The target is a YdhG-like domain-containing protein from unclassified Bacteroides, and the sequence used here may be one domain of a longer protein.

Target sequence: MNDDPKVIEYINAAQSHQKEIMLTIRKMIFELVPDVGEAIKWGTPVYSRIKNICYMAAFKKHVTFAFYNGQMLKDPDGILEGTGKMMKHIKFKKIEDVDQEQIKKWILEGFYV

The binder is a small protein of 75 residues, built from three helices.

Starting binder: SLSQEELDQFLAQLHFFVLELFDDVKDAPEEVAAKVAEYEKTADALAKRATTEEQKDKVKKIYKLLARLRELIAQ

Folding the sequences together gives this model.
């Protein structure tokens, strides 16, 4: 596990409820992808294996969790947003918005498929 | 060094981040102003690495959006 203290600083600087959301996502990533690389790249936490796979970012009213090649993720209900060719994201306003079962599936797909 | 794939990823990411600021500019103009300044510096750094016309066009779009945000903040 290659954690980065600058990511912890980023998370701790966020609003309390956003800190909870980001720590929950981070925990799922490290549990499912033990060899993941974690770093701040261009101002946000980026998670990688060989390539950059996903990032998360805190905004005023939500946390965004995004996959750089999100078009490959299974999303029959159309939950993921994005108008670009590849990148897809989901927004969380509160911890209850984090469907951990679904998010874990996308983490596995992004890193291993 | 920054690969071409990573450059494309981070240009797309910055473009998205700048678009997100439009949702906040009415309610939090001071916070948006700080982010605009930060993203201008990021855009400057990424622009130095842009080599393809697609990358250069993305940089132009990002700068245009940042300028529009500054106009909205000034209103």
């Amino acid at each position: 596990m290659n954690d980065d203290p600058k990511v912890i600083e980023y998370i701790n600087a966020a609003q309390s409820h956003q800190k909870e959301i980001m720590l929950t996502i981070r925990k799922m990533i490290f549990e499912l992808v033990p060899d993941v690389g974690e770093a701040i790249k261009w101002g946000t936490p980026v998670y990688s294996r060989i390539k950059n796979i996903c990032y998360m970012a805190a905004f005023k009213k939500h946390v965004t969790f995004a996959f750089y090649n999100g078009q490959m993720l299974k999303d029959p209900d159309g939950i993921l947003e994005g108008t670009g060719k590849m990148m897809k994201h989901i927004k969380f306003k509160k911890i209850e918005d984090v469907d951990q079962e679904q998010i874990k599936k996308w983490i596995l797909e992004g890193f291993y498929v | 060094s920054l690969s071409q794939e990573e450059l494309d990823q981070f240009l797309a990411q910055l473009h998205f981040f700048v678009l997100e600021l439009f949702d906040d500019v009415k309610d939090a103009p001071e916070e948006v102003a700080a982010k605009v300044a930060e993203y201008e510096k990021t855009a400057d750094a990424l622009a130095k690495r842009a080599t393809t016309e697609e990358q250069k066009d993305k940089v132009k779009k990002i700068y245009k959006l940042l300028a529009r945000l500054r106009e909205l903040i000034a209103q």

The site is a patch of strands edged by loops. Its strands offer aromatic and greasy surface, with Tyr55, Ala57 and Phe59 near the middle, along with polar Thr44, His62 and Thr64. Trp42 stands in a loop to one side, and Tyr68 in another. Lysines surround all this: Lys41, Lys51, Lys60, Lys61 and Lys91. The starting binder lays its first helix across the patch, pointing phenylalanines at the strands and acids at the lysines, while its second helix leans on Trp42.

The structures and the binding effects described here are all computed; they are plausible, but nobody has measured them. Each round tries one or more swaps on the incumbent, the best design so far, and a swap is carried forward only if the predicted binding improves.

## Round 1: Q13M/E53K

How would you characterise the impact of Q13M/E53K on the bound state? Its predicted stability is essentially unaltered, so the incumbent stays. Residue 13 sits mid-way along the binder's first helix. Gln13 rests on the target's Tyr55 and Tyr68 and hydrogen-bonds to Tyr68. Met13 gives up that bond but keeps both tyrosines and adds Thr44. Greasy contact probably makes up for the lost polar one. Residue 53, on the third helix, has no steady contact with the target as either Glu or Lys.

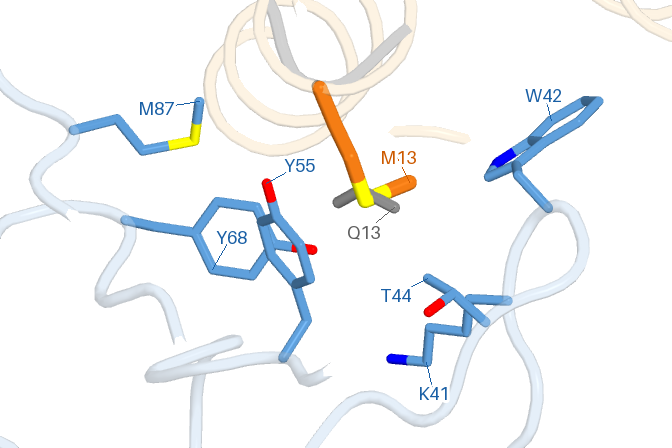
Q13M in close-up, with the old side chain in gray, the new one in orange and target residues, including Thr44, Tyr55 and Tyr68, in blue. Each close-up shows one of several predicted models, with close polar atoms joined by dashes; the text counts only contacts that most of the models share.

## Round 2: E5Y/E6W

Does E5Y/E6W make this binder a weaker binder of the target? Yes, far weaker by prediction, and the incumbent stays. Both residues lie near the start of helix 1. Glu5 forms a salt bridge with the target's Lys51, and Glu6 hydrogen-bonds to Asn52. Tyr5 merely grazes Asn69, while Trp6 spreads over Lys51, Asn52 and Tyr68. Nearby, Gln9 loses its bond to Asn52, Phe10 its contact with Lys41, and Ala45 its contact with Trp42. The likely reason is that two bulky aromatics replace negative charge beside a lysine. The swaps come together, so their shares of the damage can't be separated.

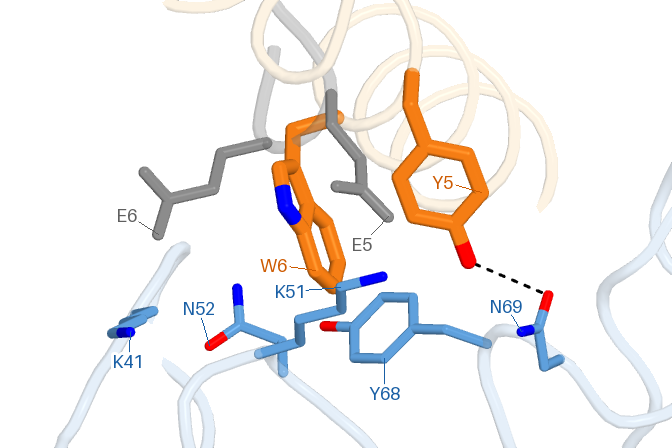
E5Y and E6W in close-up, near the target's Lys51, Asn52, Tyr68 and Asn69.

## Round 3: Q13M/Q55R

Choose one label for Q13M/Q55R: beneficial, detrimental, or neutral. Detrimental, according to the prediction, so the incumbent is kept. Met13 again loses the hydrogen bond to the target's Tyr68 while still resting on Tyr55 and Tyr68. Residue 55 of the binder, on helix 3, makes no steady contact before or after. Asp23 even gains a salt bridge with Lys91. The contacts don't explain the drop, especially as Q13M is predicted to be harmless alongside E53K.

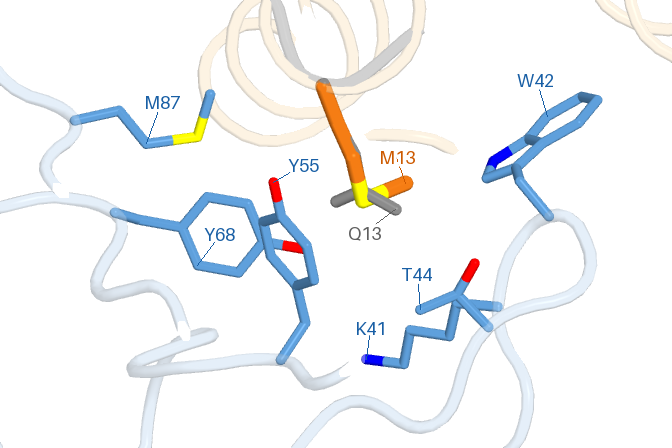
Q13M in close-up, with the target's Trp42, Thr44, Tyr55 and Tyr68 among the residues drawn.

## Round 4: K64R

How would you characterise the impact of K64R on the bound state? It is predicted to be unaltered, and the incumbent stands. Residue 64 is on helix 3, away from the target, and neither Lys64 nor Arg64 makes a steady contact. The swap also keeps the positive charge, so there is little reason to expect a change.

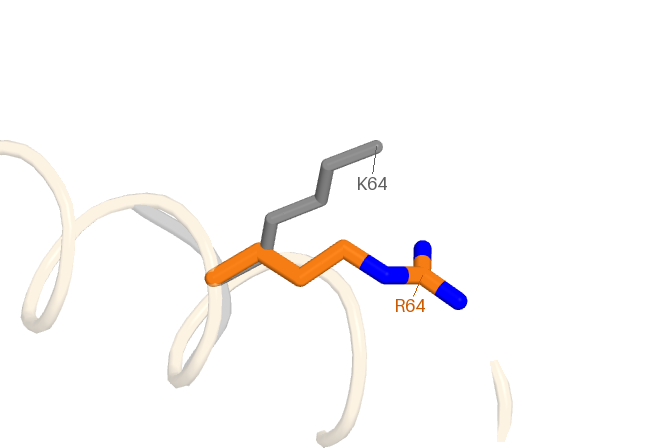
K64R in close-up, with no target residue close enough to be drawn.

## Round 5: L2M/T42F

Does L2M/T42F make this binder a weaker binder of the target? No, a stronger one by prediction, and this pair becomes the incumbent. Both binder residues face the target's Trp42, residue 2 from the loop before helix 1 and residue 42 from helix 2. Leu2 only skims that tryptophan, whereas Met2 settles against it. Thr42 already touches it, and Phe42 covers it and reaches Gly43 too. Asp23 also gains a hydrogen bond from its backbone to Lys61. A plausible reason is that larger, greasier side chains suit an exposed tryptophan, though the round doesn't show which swap matters more.

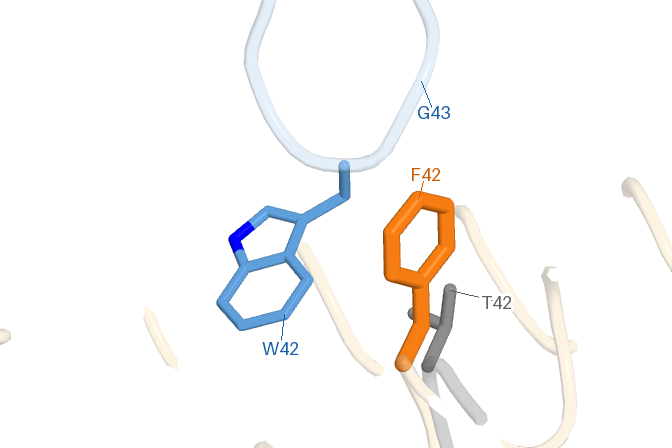
T42F in close-up, against the target's Trp42 and Gly43.

## Round 6: F17N

Choose one label for F17N: beneficial, detrimental, or neutral. Beneficial, the prediction says, and Asn17 joins the incumbent. Residue 17 is in the middle of helix 1, over the strands. Phe17 lies on the target's Thr44, Tyr55, Ala57 and Phe59. Asn17 covers less, keeping Tyr55 and Phe59, but hydrogen-bonds to Tyr55. Around it, Gln9 gains a bond to the backbone of Asn52, Phe10 touches Asn52, and Phe16 reaches Met87, while Asp23's backbone bond to Lys61 disappears. Perhaps the smaller, polar residue lets its neighbours sit closer while satisfying a tyrosine.

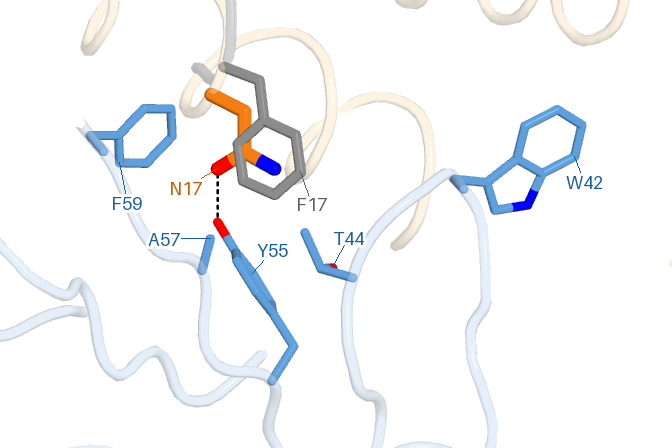
F17N in close-up, with the target's Thr44, Tyr55, Ala57 and Phe59.

## Round 7: F10Y

How would you characterise the impact of F10Y on the bound state? The model sees it as unaltered, and the incumbent remains. Residue 10 is on helix 1, where Phe10 touches the target's Lys41, Trp42 and Asn52. Tyr10 keeps Lys41 and Trp42 and hydrogen-bonds to Asn52, but Glu6 loses its own bond to that same asparagine. One polar contact seems to be traded for another, while the aromatic ring stays in place.

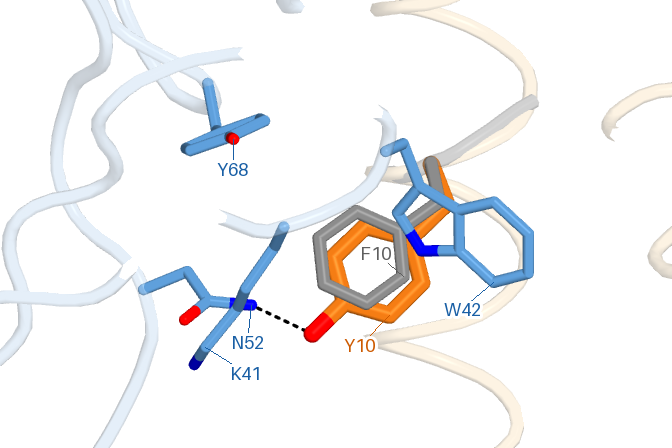
F10Y in close-up, with the target's Lys41, Trp42, Asn52 and Tyr68.

## Round 8: F10L/D23A

Does F10L/D23A make this binder a weaker binder of the target? Yes, it is predicted to be weaker, and the incumbent is retained. Leu10 holds on to the target's Trp42 but lets go of Lys41 and Asn52. Further along helix 1, Asp23 has a salt bridge with Lys91, and Ala23 can only brush Lys61. Glu6 picks up a salt bridge with Lys41, which evidently isn't enough. Losing an aromatic ring and a negative charge could each hurt here, and the round can't tell them apart.

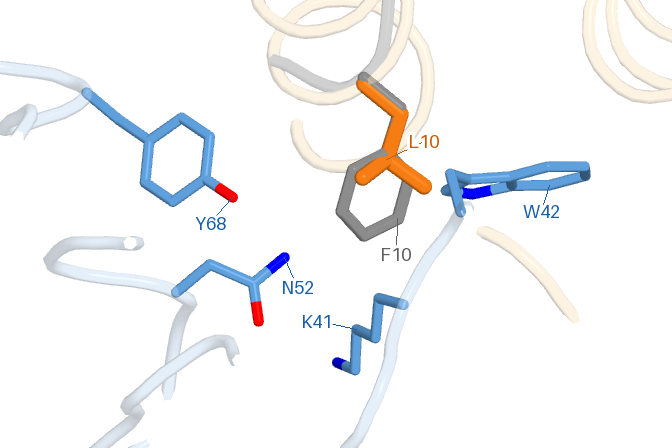
F10L in close-up, with the target's Lys41, Trp42, Asn52 and Tyr68.

## Round 9: E31D

Choose one label for E31D: beneficial, detrimental, or neutral. Neutral, as far as the prediction goes, so nothing is carried forward. Residue 31 opens helix 2, near the target's Lys60. Glu31 comes only marginally close to that lysine in the incumbent, while Asp31 forms a salt bridge with it. The charge is the same either way, and one more salt bridge at the rim apparently adds little.

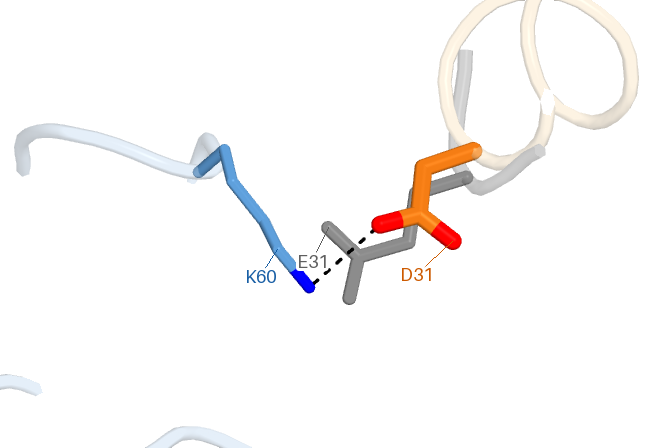
E31D in close-up, beside the target's Lys60.

## Round 10: A12F/N17I

How would you characterise the impact of A12F/N17I on the bound state? Predicted stability is unaltered, and the incumbent holds. On helix 1, Ala12 sits at the fringe of the target's Met87, and Phe12 lands on Gly84 instead. Ile17 still rests on Tyr55 and Phe59 but cannot keep Asn17's hydrogen bond to Tyr55. Glu20 gains a bond to Thr64. New greasy contact may offset the lost polar one, but with two swaps made together, one could also be masking the other.

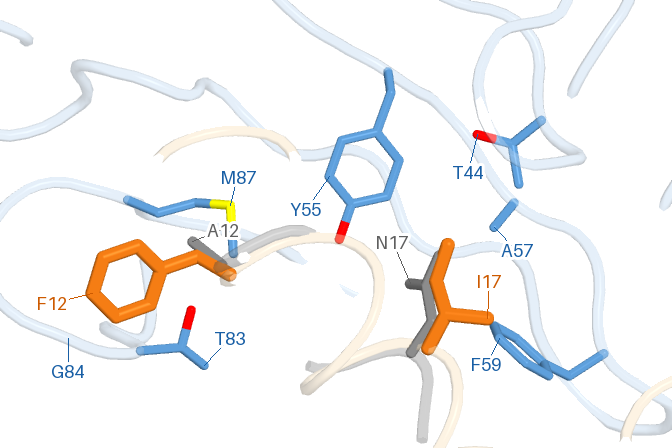
A12F and N17I in close-up, with target residues including Tyr55, Phe59, Gly84 and Met87.

## Round 11: F10H/E31D

Does F10H/E31D make this binder a weaker binder of the target? Yes, weaker in the prediction, and the incumbent stays. His10 still touches the target's Lys41 and Trp42, and hydrogen-bonds to Trp42, but it leaves Asn52. Met2 also comes away from Trp42, and Glu6 loses its bond to Asn52. Asp31 makes its salt bridge with Lys60, just as it does alone, where it is predicted to be neutral. Suspicion therefore falls on His10, whose smaller, more polar ring probably fills this spot less well than Phe.

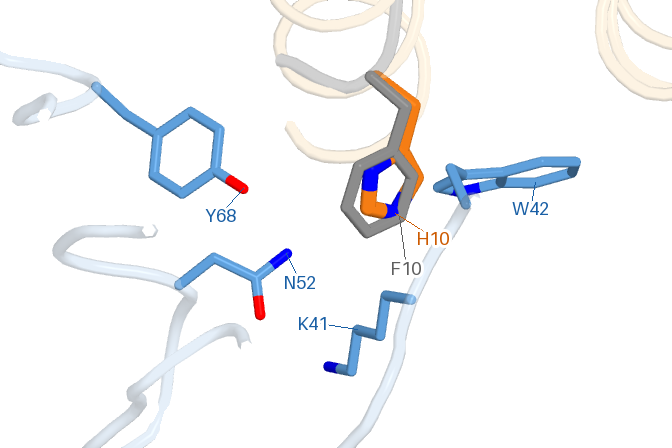
F10H in close-up, with the target's Lys41, Trp42, Asn52 and Tyr68.

## Round 12: Q13M/F16N

Choose one label for Q13M/F16N: beneficial, detrimental, or neutral. Beneficial by prediction, and both swaps enter the incumbent. In this background Gln13 hydrogen-bonds to the target's Thr44, Tyr68 and the backbone of Lys41. Met13 trades those bonds for broad contact with Trp42, Thr44, Val46, Tyr55 and Tyr68. One turn on, Phe16 lies against Thr64, Met87 and His89, while Asn16 keeps only Met87 and bonds to Tyr55. Asn17 moves its hydrogen bond from Tyr55 to Thr44, and Glu20 now also rests on His62 and Lys91. Greasy contact at 13 and polar contact at 16 may complement each other, but neither swap is isolated.

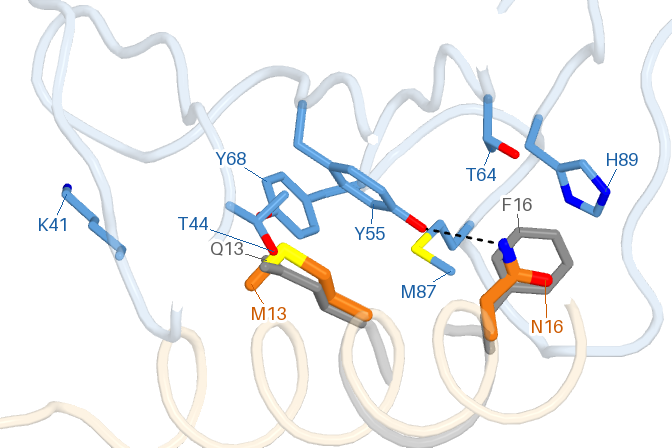
Q13M and F16N in close-up, with target residues including Thr44, Tyr55, Tyr68 and Met87.

## Round 13: E20D

How would you characterise the impact of E20D on the bound state? It is expected to be unaltered, so the incumbent keeps Glu20. This helix 1 residue touches the target's Phe59, His62 and Lys91, with a hydrogen bond to His62 and a salt bridge to Lys91. Asp20 retains both polar links and adds a bond to Thr64, giving up only its packing against Lys91. The same charge, doing much the same work, probably explains the tie.

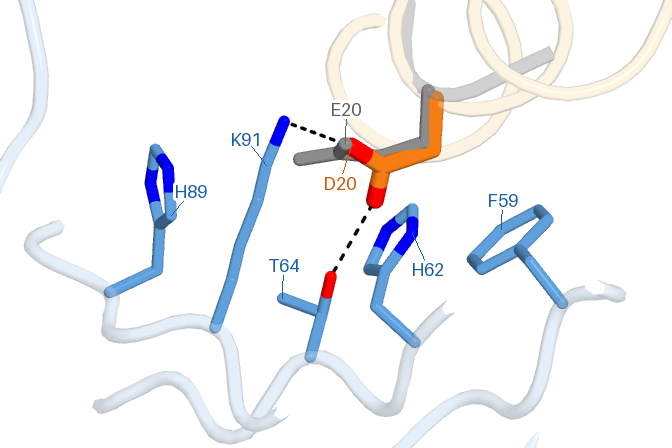
E20D in close-up, with the target's Phe59, His62, Thr64 and Lys91 among the residues drawn.

## Round 14: E31Y/Y39K

Does E31Y/Y39K make this binder a weaker binder of the target? No, predicted binding is unchanged, and the incumbent stays as it is. Glu31 now has a salt bridge with the target's Lys60, and Tyr31 replaces it with contact along the same lysine. Residue 39, on helix 2, is marginal both ways: Tyr39 just reaches Phe59, and Lys39 just reaches Trp42. Glu20 gains contact with Thr64. Tyr31's contact with Lys60 may make up for the lost charge pairing.

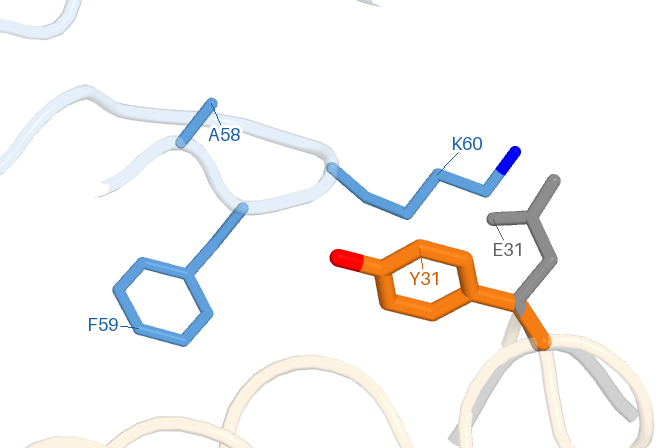
E31Y in close-up, with the target's Ala58, Phe59 and Lys60.

## Round 15: D27E

Choose one label for D27E: beneficial, detrimental, or neutral. Neutral, on the model's reckoning, and Asp27 remains. Near the end of helix 1, Asp27 forms a salt bridge with the target's Lys61 and rests against it. Glu27 keeps the salt bridge but not the closer packing, while Glu20 gains a bond to Thr64. Keeping the negative charge is probably what counts.

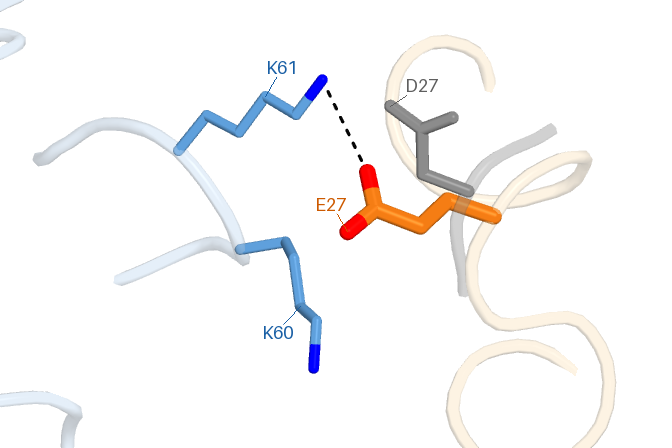
D27E in close-up, beside the target's Lys60 and Lys61.

## Round 16: L21I/Y39L

How would you characterise the impact of L21I/Y39L on the bound state? Unaltered, in the prediction, and the incumbent stands. On helix 1, Leu21 and Ile21 both rest on the target's Phe59, as expected for greasy side chains of equal size. Tyr39's faint touch on Phe59 vanishes with Leu39. Elsewhere, Glu20 exchanges its salt bridge with Lys91 for contact and a hydrogen bond with Thr64, and Asn17 leaves Phe59. These shifts appear to balance out.

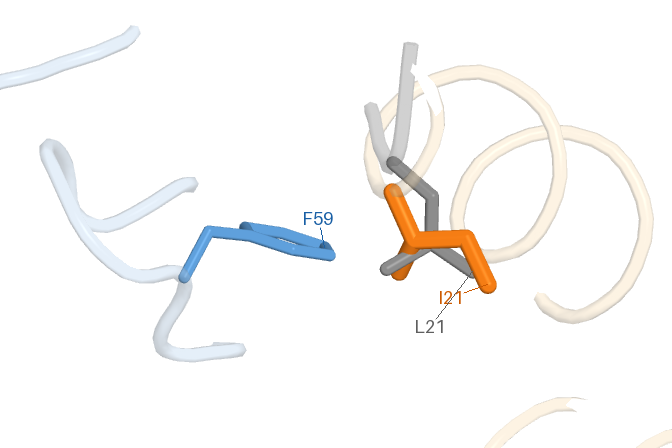
L21I in close-up, against the target's Phe59.

## Round 17: L46V

Does L46V make this binder a weaker binder of the target? Yes, weaker by prediction, so Leu46 stays. Residue 46 of the binder is on helix 2, facing the target's Trp42. Val46 still touches that tryptophan, but other contacts slip: Glu6 loses its bond to Asn52, Phe10 its contact with Asn52, and Met13 its contact with Trp42. The shorter side chain probably supports the tryptophan less fully.

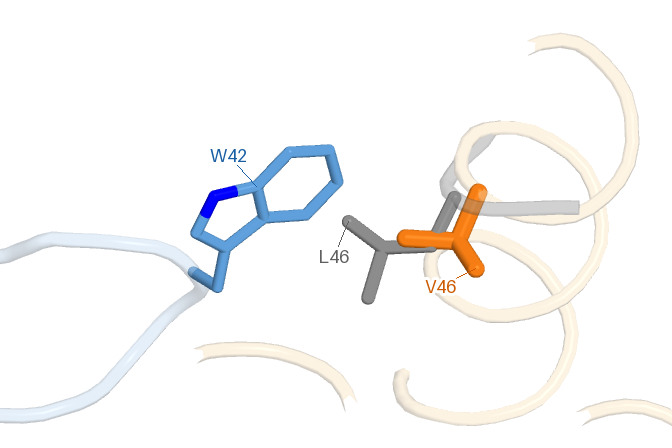
L46V in close-up, against the target's Trp42.

## Round 18: D24E

Choose one label for D24E: beneficial, detrimental, or neutral. Neutral, the prediction suggests, and Asp24 is kept. On helix 1, Asp24 rests on the target's Lys60 and hydrogen-bonds to its backbone. Glu24 does both and also reaches Phe59, while Glu20 loses its packing against His62. The longer acid seems to do the same job with no net gain.

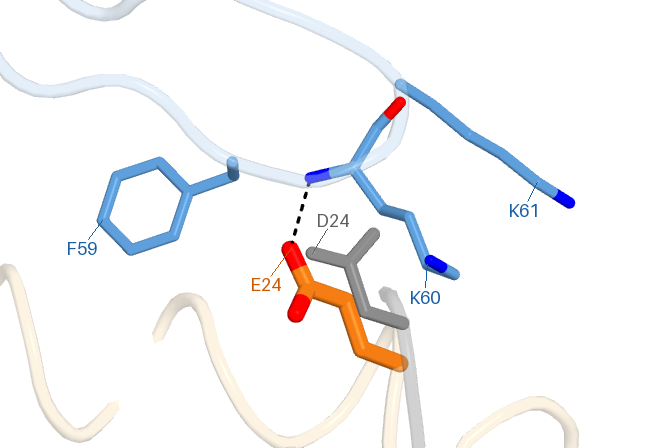
D24E in close-up, with the target's Phe59, Lys60 and Lys61.

## The best design

The overall best is the incumbent from round 12. It carries L2M, Q13M, F16N, F17N and T42F, and is predicted to bind far better than the starting binder.

Final binder: SMSQEELDQFLAMLHNNVLELFDDVKDAPEEVAAKVAEYEKFADALAKRATTEEQKDKVKKIYKLLARLRELIAQ

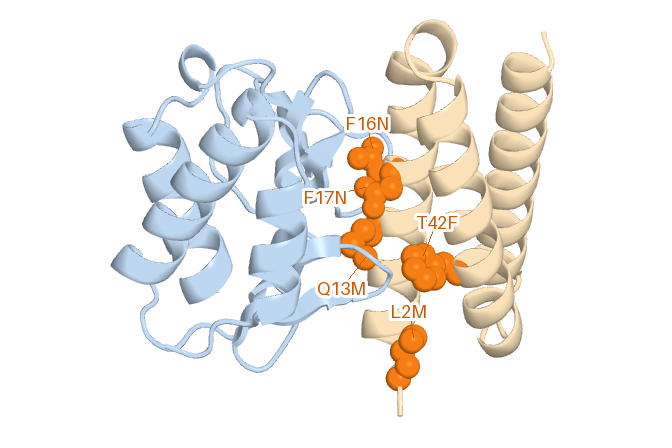
The whole final complex, with the target in pale blue, the binder in pale orange and the side chains that differ from the start as orange spheres.

## What this target wants from a binder

The predictions favor a binder that grips the target's Trp42 with greasy side chains. Leu46 matters here, since trimming it to Val is predicted to cost binding. Phe42 and Met2 help as a pair, though their shares are unknown. Position 10 wants a large aromatic: Phe and Tyr are predicted to do equally well, while Leu and His both appear in weaker designs, each alongside another swap.

Over the strands, more grease is not automatically better. Asn17 is predicted to beat Phe17 on its own, and Asn16 arrives in a winning pair with Met13. Ile17 is tolerated alongside Phe12, so polarity at 17 looks useful rather than essential. Met13 is harder to judge: its predicted effect is neutral, harmful or helpful depending on its partners and the background. Position 21 accepts Leu or Ile against Phe59.

Around the rim, acids suit the lysines. Positions 20, 24 and 27 take Asp or Glu with little predicted difference, so the charge seems to matter more than the length. Position 31 is looser still, since even Tyr is tolerated there alongside Y39K. Asp23 pairs with Lys91, and its removal features in a weaker design.

What should be avoided? Above all, replacing Glu5 and Glu6 together with bulky aromatics, which brings a large predicted loss beside Lys51 and Asn52. It also seems unwise to shrink the side chains around Trp42. Swaps far from the target offer little to aim for: K64R does nothing in the prediction, and Q55R appears in a weaker design for reasons the contacts don't reveal.